Engineer: The target is adenylate kinase from the Patescibacteria group: MKKILIFLGPPGSGKGTQAKKIAEKYNYGHISTGDLLRALQTKKKLTTEEKIALEQMKQGQLADDEIIYSLVFKEIDRYLKNGQGVVLDGTIRKVSQAQKFQEYFTAKKMADEALAVEIALPDEESFIRLAGRRVCSRCGEIIPATAGANAFFVCPKCGGELVTRADDDRAVVEKRVREQGNVPLKPIKEFYKALGALKSVDGRQTIQKVDEDVQKILHG

The starting minibinder is: QESEDFEEFKREFVERMREILEESGGDGSMLGALFAEAIANAENEEYRDFLLDMYIDYAYDDDD

Modelled complex:
């Protein structure tokens, strides 16, 4: 099984859910840029670069890409040194990042251990999932649009009130799908396809069926 | 009271984020300014940590 798994997919594809399932099942390190940055808030001793990143974010700015690379590569090294593989979730969002990570893997003589796994979903389905999903205000259960969320008056699990998330407004969702959907993903997918390092599964299935298909491609 | 004030602050801030996104047609450029101002004026570490967590969620996390 490849030691470096890169999960790709449009919003609402479930790529993060699948990445976490694989990481848990195979004892891979799950690495996300957001998690690394959140961890800085409670860290007792910060490096100079970590302090700079925190200050940039406090000013409503993105942290410098080079600082992000340093944090992510350090975390990859830690897991690999422990004999663990890694699952990258949301760390590669543009071609320049894909190129930078591939250069890093090549320098470590691990270029052949990287595999991109796409959870494929049409933009229309991405929009439907984000715009139509509901969340139980009592227990937090997510009721996806494909499960008939509009037909439920109360949470089928606990009877609590179902609500729409604050950032799931239709106008906001349209913009999000445009900016994070299949159009910006295409050049990233083409990069990995040209390397022979791209596999895809159909994201229009249940979580369980997608997980089964992901496991087949990892072992195939 | 302090716990209730913080919960109310969170709801109001999320609503303000939503208003800005609607007014801008989903353009997030105005959200950076909102976060910067809110973080600079945060009452204490609890408010600041909440705001930084939300900013990181907005800026770096993909939707599942």
């Amino acid at each position: 099984m490849k030691k470096i798994l890169i999960f790709l997919g449009p919003p609402g594809s479930g790529k993060g859910t699948q990445a976490k399932k694989i990481a848990e099942k195979y004892n891979y390190g799950h690495i996300s840029t957001g998690d690394l940055l959140r961890a800085l808030q409670t860290k007792k001793k910060l490096t100079t670069e970590e302090k700079i990143a925190l200050e940039q974010m406090k000013q409503g700015q993105l942290a410098d890409d080079e600082i992000i690379y340093s944090l992510v590569f350090k975390e990859i090294d830690r897991y690999l040194k422990n004999g663990q593989g890694v699952v990258l979730d949301g760390t590669i969002r543009k071609v320049s990042q894909a190129q930078k990570f591939q250069e890093y893997f090549t320098a470590k003589k691990m270029a052949d251990e990287a595999l991109a796994v796409e959870i494929a979903l049409p933009d229309e389905e991405s929009f439907i999932r984000l715009a139509g999903r509901r969340v139980c205000s009592r227990c937090g259960e997510i009721i996806p649009a494909t499960a008939g969320a509009n037909a439920f008056f109360v949470c089928p699990k606990c009877g609590g009130e179902l609500v729409t998330r604050a950032d799931d407004d239709r106008a906001v969702v349209e913009k999000r799908v445009r900016e994070q959907g299949n159009v910006p993903l295409k050049p990233i997918k083409e990069f990995y396809k040209a390397l022979g390092a791209l596999k895809s599964v159909d994201g229009r299935q249940t979580i369980q069926k997608v997980d089964e298909d992901v496991q087949k491609i990892l072992h195939g | 009271q302090e716990s209730e004030d913080f919960e109310e602050f969170k709801r109001e801030f999320v609503e303000r984020m939503r208003e800005i996104l609607e007014e801008s047609g989903g353009d997030g450029s105005m959200l950076g300014a909102l976060f910067a101002e809110a973080i600079a004026n945060a009452e204490n570490e609890e408010y600041r940590d909440f705001l930084l967590d939300m900013y990181i969620d907005y800026a770096y996390d993909d939707d599942d």

Analyst: Every structure and binding outcome here is a prediction from modelled complexes, not a measurement.

Engineer: Is the D64Q variant a poorer binder than the starting design?

Analyst: No, it is predicted to be about equivalent, so the start remains the current lead. At the binder's tail end, D64 hydrogen-bonds to target S13, G14 and T17. Glutamine keeps the backbone bond to G14 and rests against I142 instead of G16 and T17. The tail seems to tolerate rearrangement here.

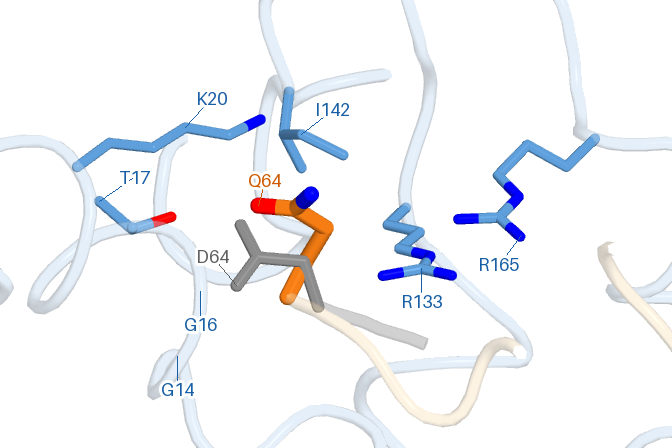
D64Q near target G14, T17 and I142, with the old side chain gray, the new one orange and target residues blue, as in every close-up. These views use one predicted model apiece and draw its polar contacts as dashes; the discussion ignores those that don't recur across predictions.

Engineer: Do D49M, L52Q and D61T together outperform the current lead?

Analyst: No, they are predicted to underperform badly, with no reliable docking. In the lead's third helix, D49 only grazes target Q41, while L52 sits against Q41, M57 and K58. In the tail, D61 pairs with target R38. Losing a hydrophobic contact and a salt bridge could both hurt, but their effects cannot be separated.

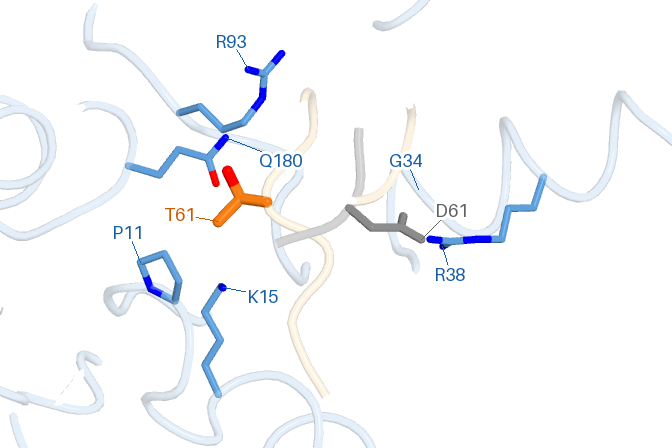
D61T with target K15, R38 and R93.

Engineer: How do I56T, Y60R and D64N affect the favourability of binding?

Analyst: It falls steeply in the prediction, and no dependable pose emerges. Besides altering the tail, this step changes I56, which lies against target G34, L37, R38 and M57, and Y60, which lies against T33, L37 and L62. Threonine and arginine probably suit that largely nonpolar patch poorly.

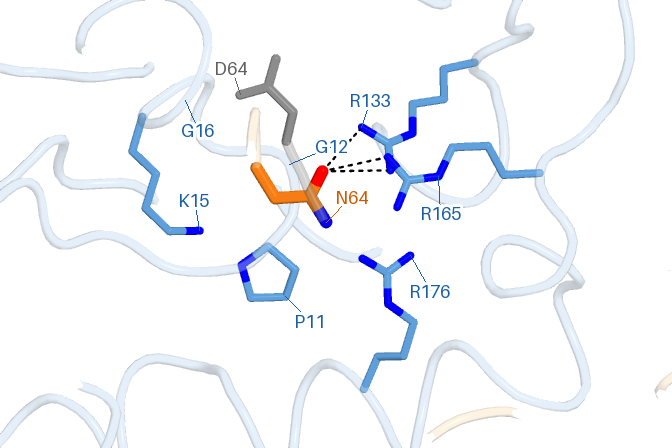
D64N with target G12, K15 and G16.

Engineer: Is the binder improved by D64E?

Analyst: It appears not; predicted binding hardly changes, and the lead stays. The longer glutamate keeps the charge but only brushes target G14 and T17. As with glutamine, giving up aspartate's close fit seems to cost little.

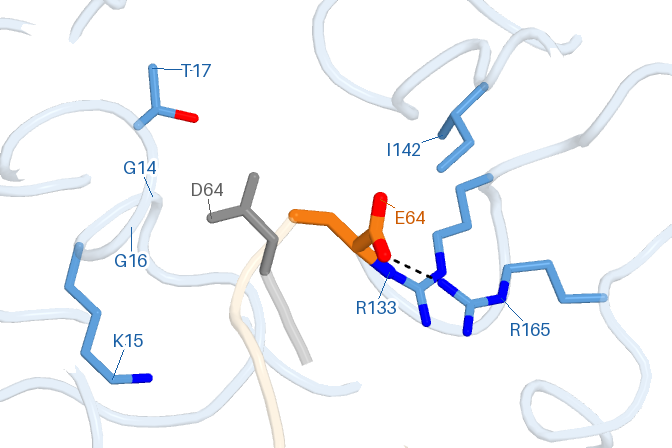
D64E with target G14, G16 and T17.

Engineer: Does L21E reduce binding?

Analyst: No, it increases predicted binding and becomes the current lead. L21, in the first helix, touches target V172. Glutamate preserves that contact and adds a salt bridge to R176, which plausibly explains the gain. In the tail, D63 also picks up target R133, and D64 adds hydrogen bonds to the G14 and K15 backbone.

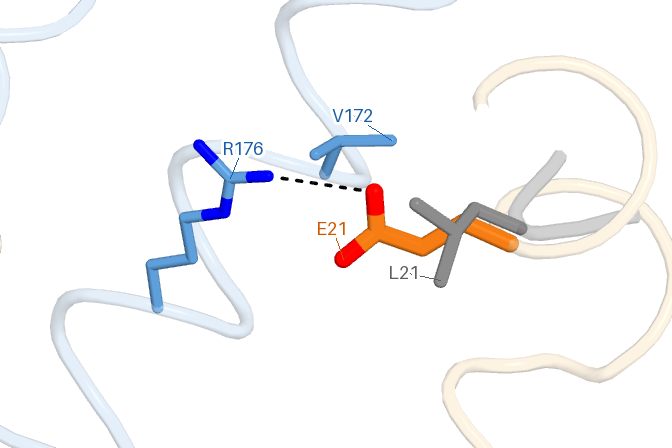
L21E with target V172 and R176.

Engineer: Is the variant with G32S and D62Y a poorer binder?

Analyst: Yes, it is predicted to be poorer. S32, in the second helix, gains a hydrogen bond to the backbone of target G60. In the tail, Y62 hydrogen-bonds to R93 and touches Q180, but cannot replace aspartate's salt bridges with K15 and R93. Binder Y60 also loses its backbone bond to R93. The missing charge is a likely cause, though it is not isolated.

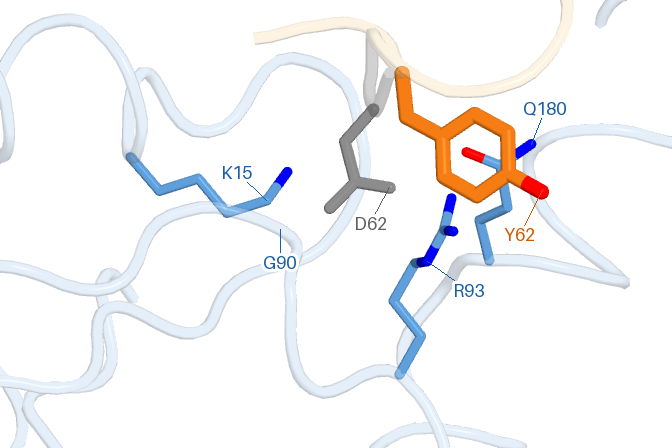
D62Y with target K15, R93 and Q180.

Engineer: Do E22R and L52N beat the current lead?

Analyst: No, they fall far behind in the prediction. In the first helix, R22 replaces an acid next to target D168 and pairs with D169, which looks favourable. N52 hydrogen-bonds to Q41 but gives up leucine's contacts with M57 and K58, and binder I39 loses K58 too. I suspect the small polar residue at 52.

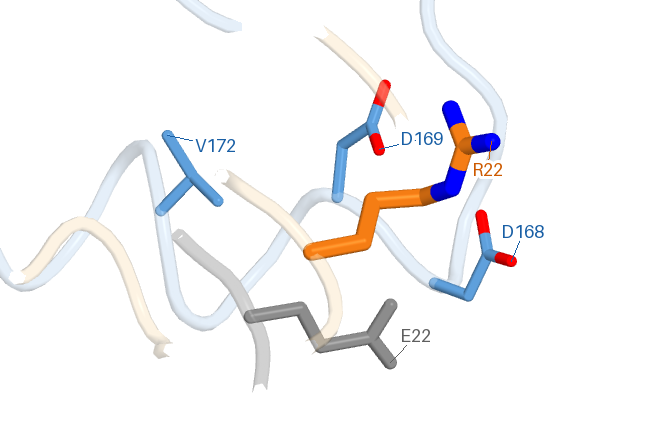
E22R with target D168, D169 and V172.

Engineer: What does G26E do to the favourability of binding?

Analyst: The predicted favourability drops sharply. G26, in the loop after the first helix, makes a backbone hydrogen bond to target K175. Glutamate barely reaches that lysine despite the opposite charge, and binder E21 slips off V172. The turn may need backbone angles that glycine adopts most easily.

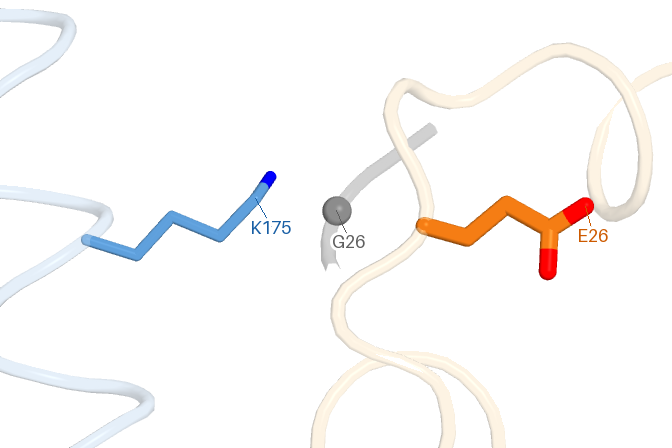
G26E with target K175.

Engineer: Is the binder improved by V14K, E21V and Y60V?

Analyst: It appears not; modelled binding is far worse, with no trustworthy placement. V14, in the first helix, only skims target G140. Valine at 21 cannot form the R176 salt bridge. At 60, it lacks both the ring that covers T33, L37, L62 and I68 and the hydroxyl that bonds to the A63 backbone. Either loss could contribute.

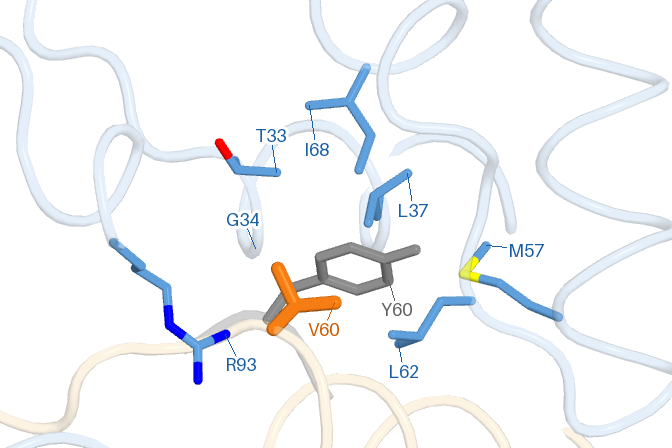
Y60V with target T33, L37, L62 and I68.

Engineer: Do E22R, D49E and D57K reduce binding?

Analyst: No, predicted binding increases, and all three enter the lead. R22 turns a like-charge encounter with target D168 into a salt bridge. In the third helix, K57 trades aspartate's partner R38 for E141, while E49 only brushes Q41 and T42. Credit is shared, but E22R is evidently compatible with a gain, which strengthens the suspicion about L52N.

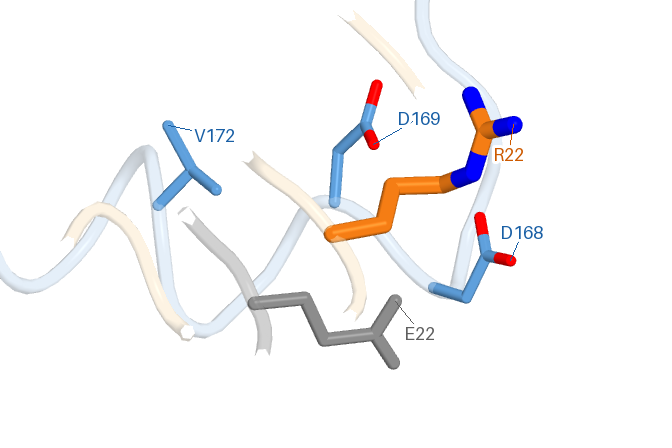
E22R with target D168 and D169.

Engineer: Is the variant with K10F and Y60L a poorer binder?

Analyst: Yes, it is predicted to be much poorer and finds no convincing pose. K10, in the first helix, has little contact with target R138, whereas Y60 is closely engaged. Leucine remains hydrophobic but cannot hydrogen-bond to the backbone of target A63. Hydrophobicity alone may be insufficient there, although K10F could also be responsible.

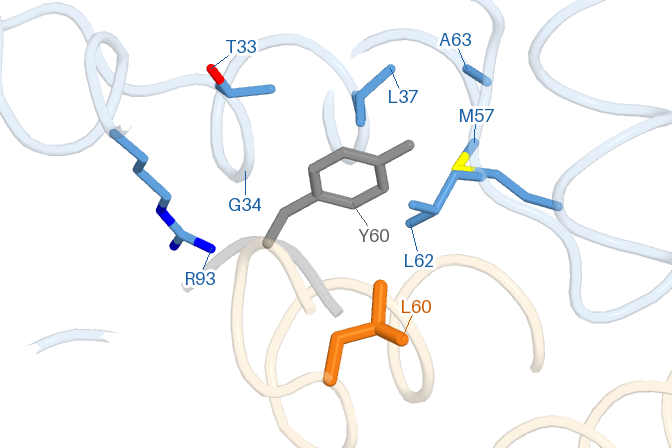
Y60L, laid onto the earlier design's pose, with target T33, L37, L62 and A63.

Engineer: Do E7K and Y55F outperform the current lead?

Analyst: Yes, they are predicted to, and both are carried forward. In the third helix, F55 gives up tyrosine's hydrogen bonds to the backbone of target G60 and Q61, but lies against both residues and M57. K7, in the first helix, brings a positive charge near R138, which would ordinarily be unfavourable. These contacts do not clearly explain the gain.

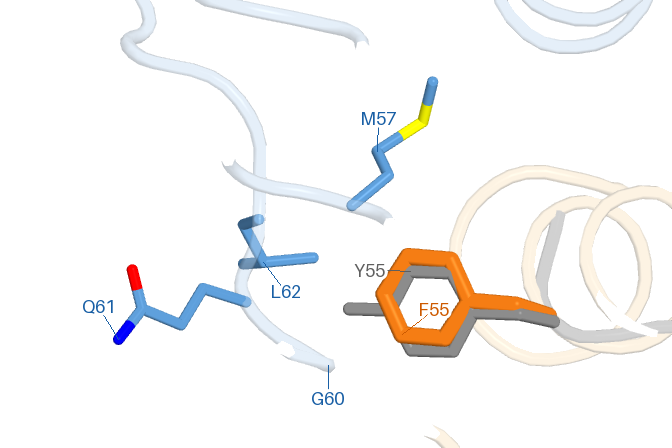
Y55F with target M57, G60 and Q61.

Engineer: How do R11E, V14M and R48E affect the favourability of binding?

Analyst: It goes up in the prediction, making this the current lead. Both replaced arginines sit near positive target residues. Now E11, in the first helix, pairs with R138, and E48, in the third, pairs with K58. M14 shifts contact from G140 to S137 and R138, and binder M54 settles against C139. Better charge matching probably helps, though no mutation is isolated.

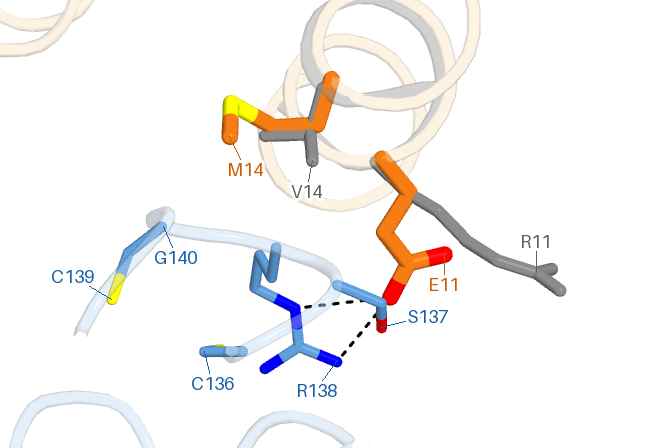
V14M and R11E with target S137, R138 and G140.

Engineer: Is the binder improved by E2R, D53E and F55V?

Analyst: It appears not; predicted binding worsens. Near the binder's N-terminus, R2 loses a faint contact with target R138. In the third helix, E53 exchanges a hydrogen bond to Q41 for a salt bridge to R38. V55 retains M57 but no longer reaches G60 or Q61, and binder I56 loses M57. The smaller side chain at 55 may leave that surface poorly covered.

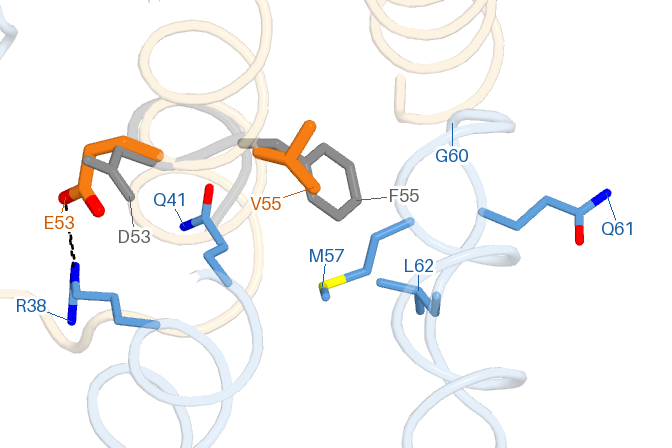
F55V and D53E with target R38, Q41, M57, G60 and Q61.

Engineer: Do F50M, D53P and K57F reduce binding?

Analyst: Yes, predicted binding falls a long way. All three lie in the third helix. M50 loses light contacts with target R138 and C139. P53 touches R38 and Q41 without the hydrogen bond, and F57 meets I142 but forfeits the E141 salt bridge. Proline may also distort the helix, since it lacks a backbone NH.

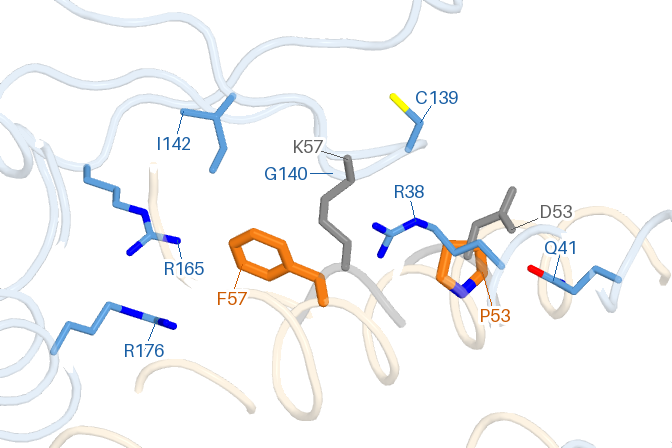
K57F and D53P with target R38, Q41, G140 and I142.

Engineer: Which design comes out best overall?

Analyst: The lead carrying E7K, R11E, V14M, L21E, E22R, R48E, D49E, Y55F and D57K. It is predicted to bind far better than the start, with a confidently modelled interface.

Its sequence is: QESEDFKEFKEEFMERMREIERESGGDGSMLGALFAEAIANAENEEYEEFLLDMFIKYAYDDDD

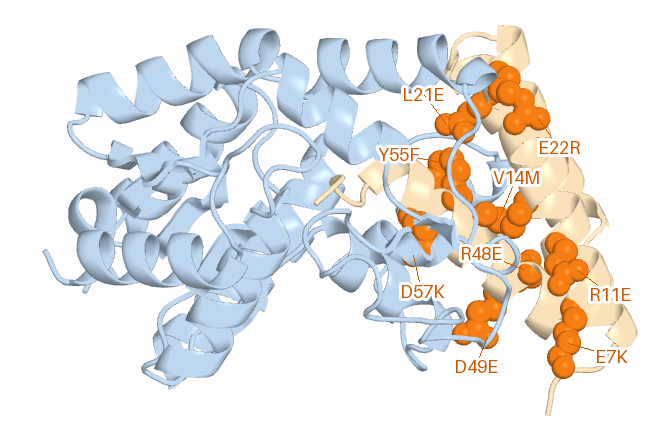
The whole final complex, with the target pale blue, the binder pale orange and side chains that differ from the start as orange spheres.

Engineer: What does this target want from a binder?

Analyst: The predictions favour a nonpolar face on the binder's third helix, with L52, an aromatic residue at 55, I56 and Y60 covering the target's L37, M57 and L62 region. Around it, they favour locally matched charges: binder E11, E21 and E48 against target R138, R176 and K58, and binder R22 and K57 against target D168 or D169 and E141. They also favour an acidic tail, with D61 to D63 meeting target K15, R38, R93, R133 and R176, while position 64 accepts glutamine or glutamate.

They disfavour replacing the binder's G26 with glutamate. Variants that replace Y60, make 52 or 56 polar, shrink 55, neutralise 61 or 62, or put proline in the third helix also fare worse in the models, although those warnings all come from combined mutations.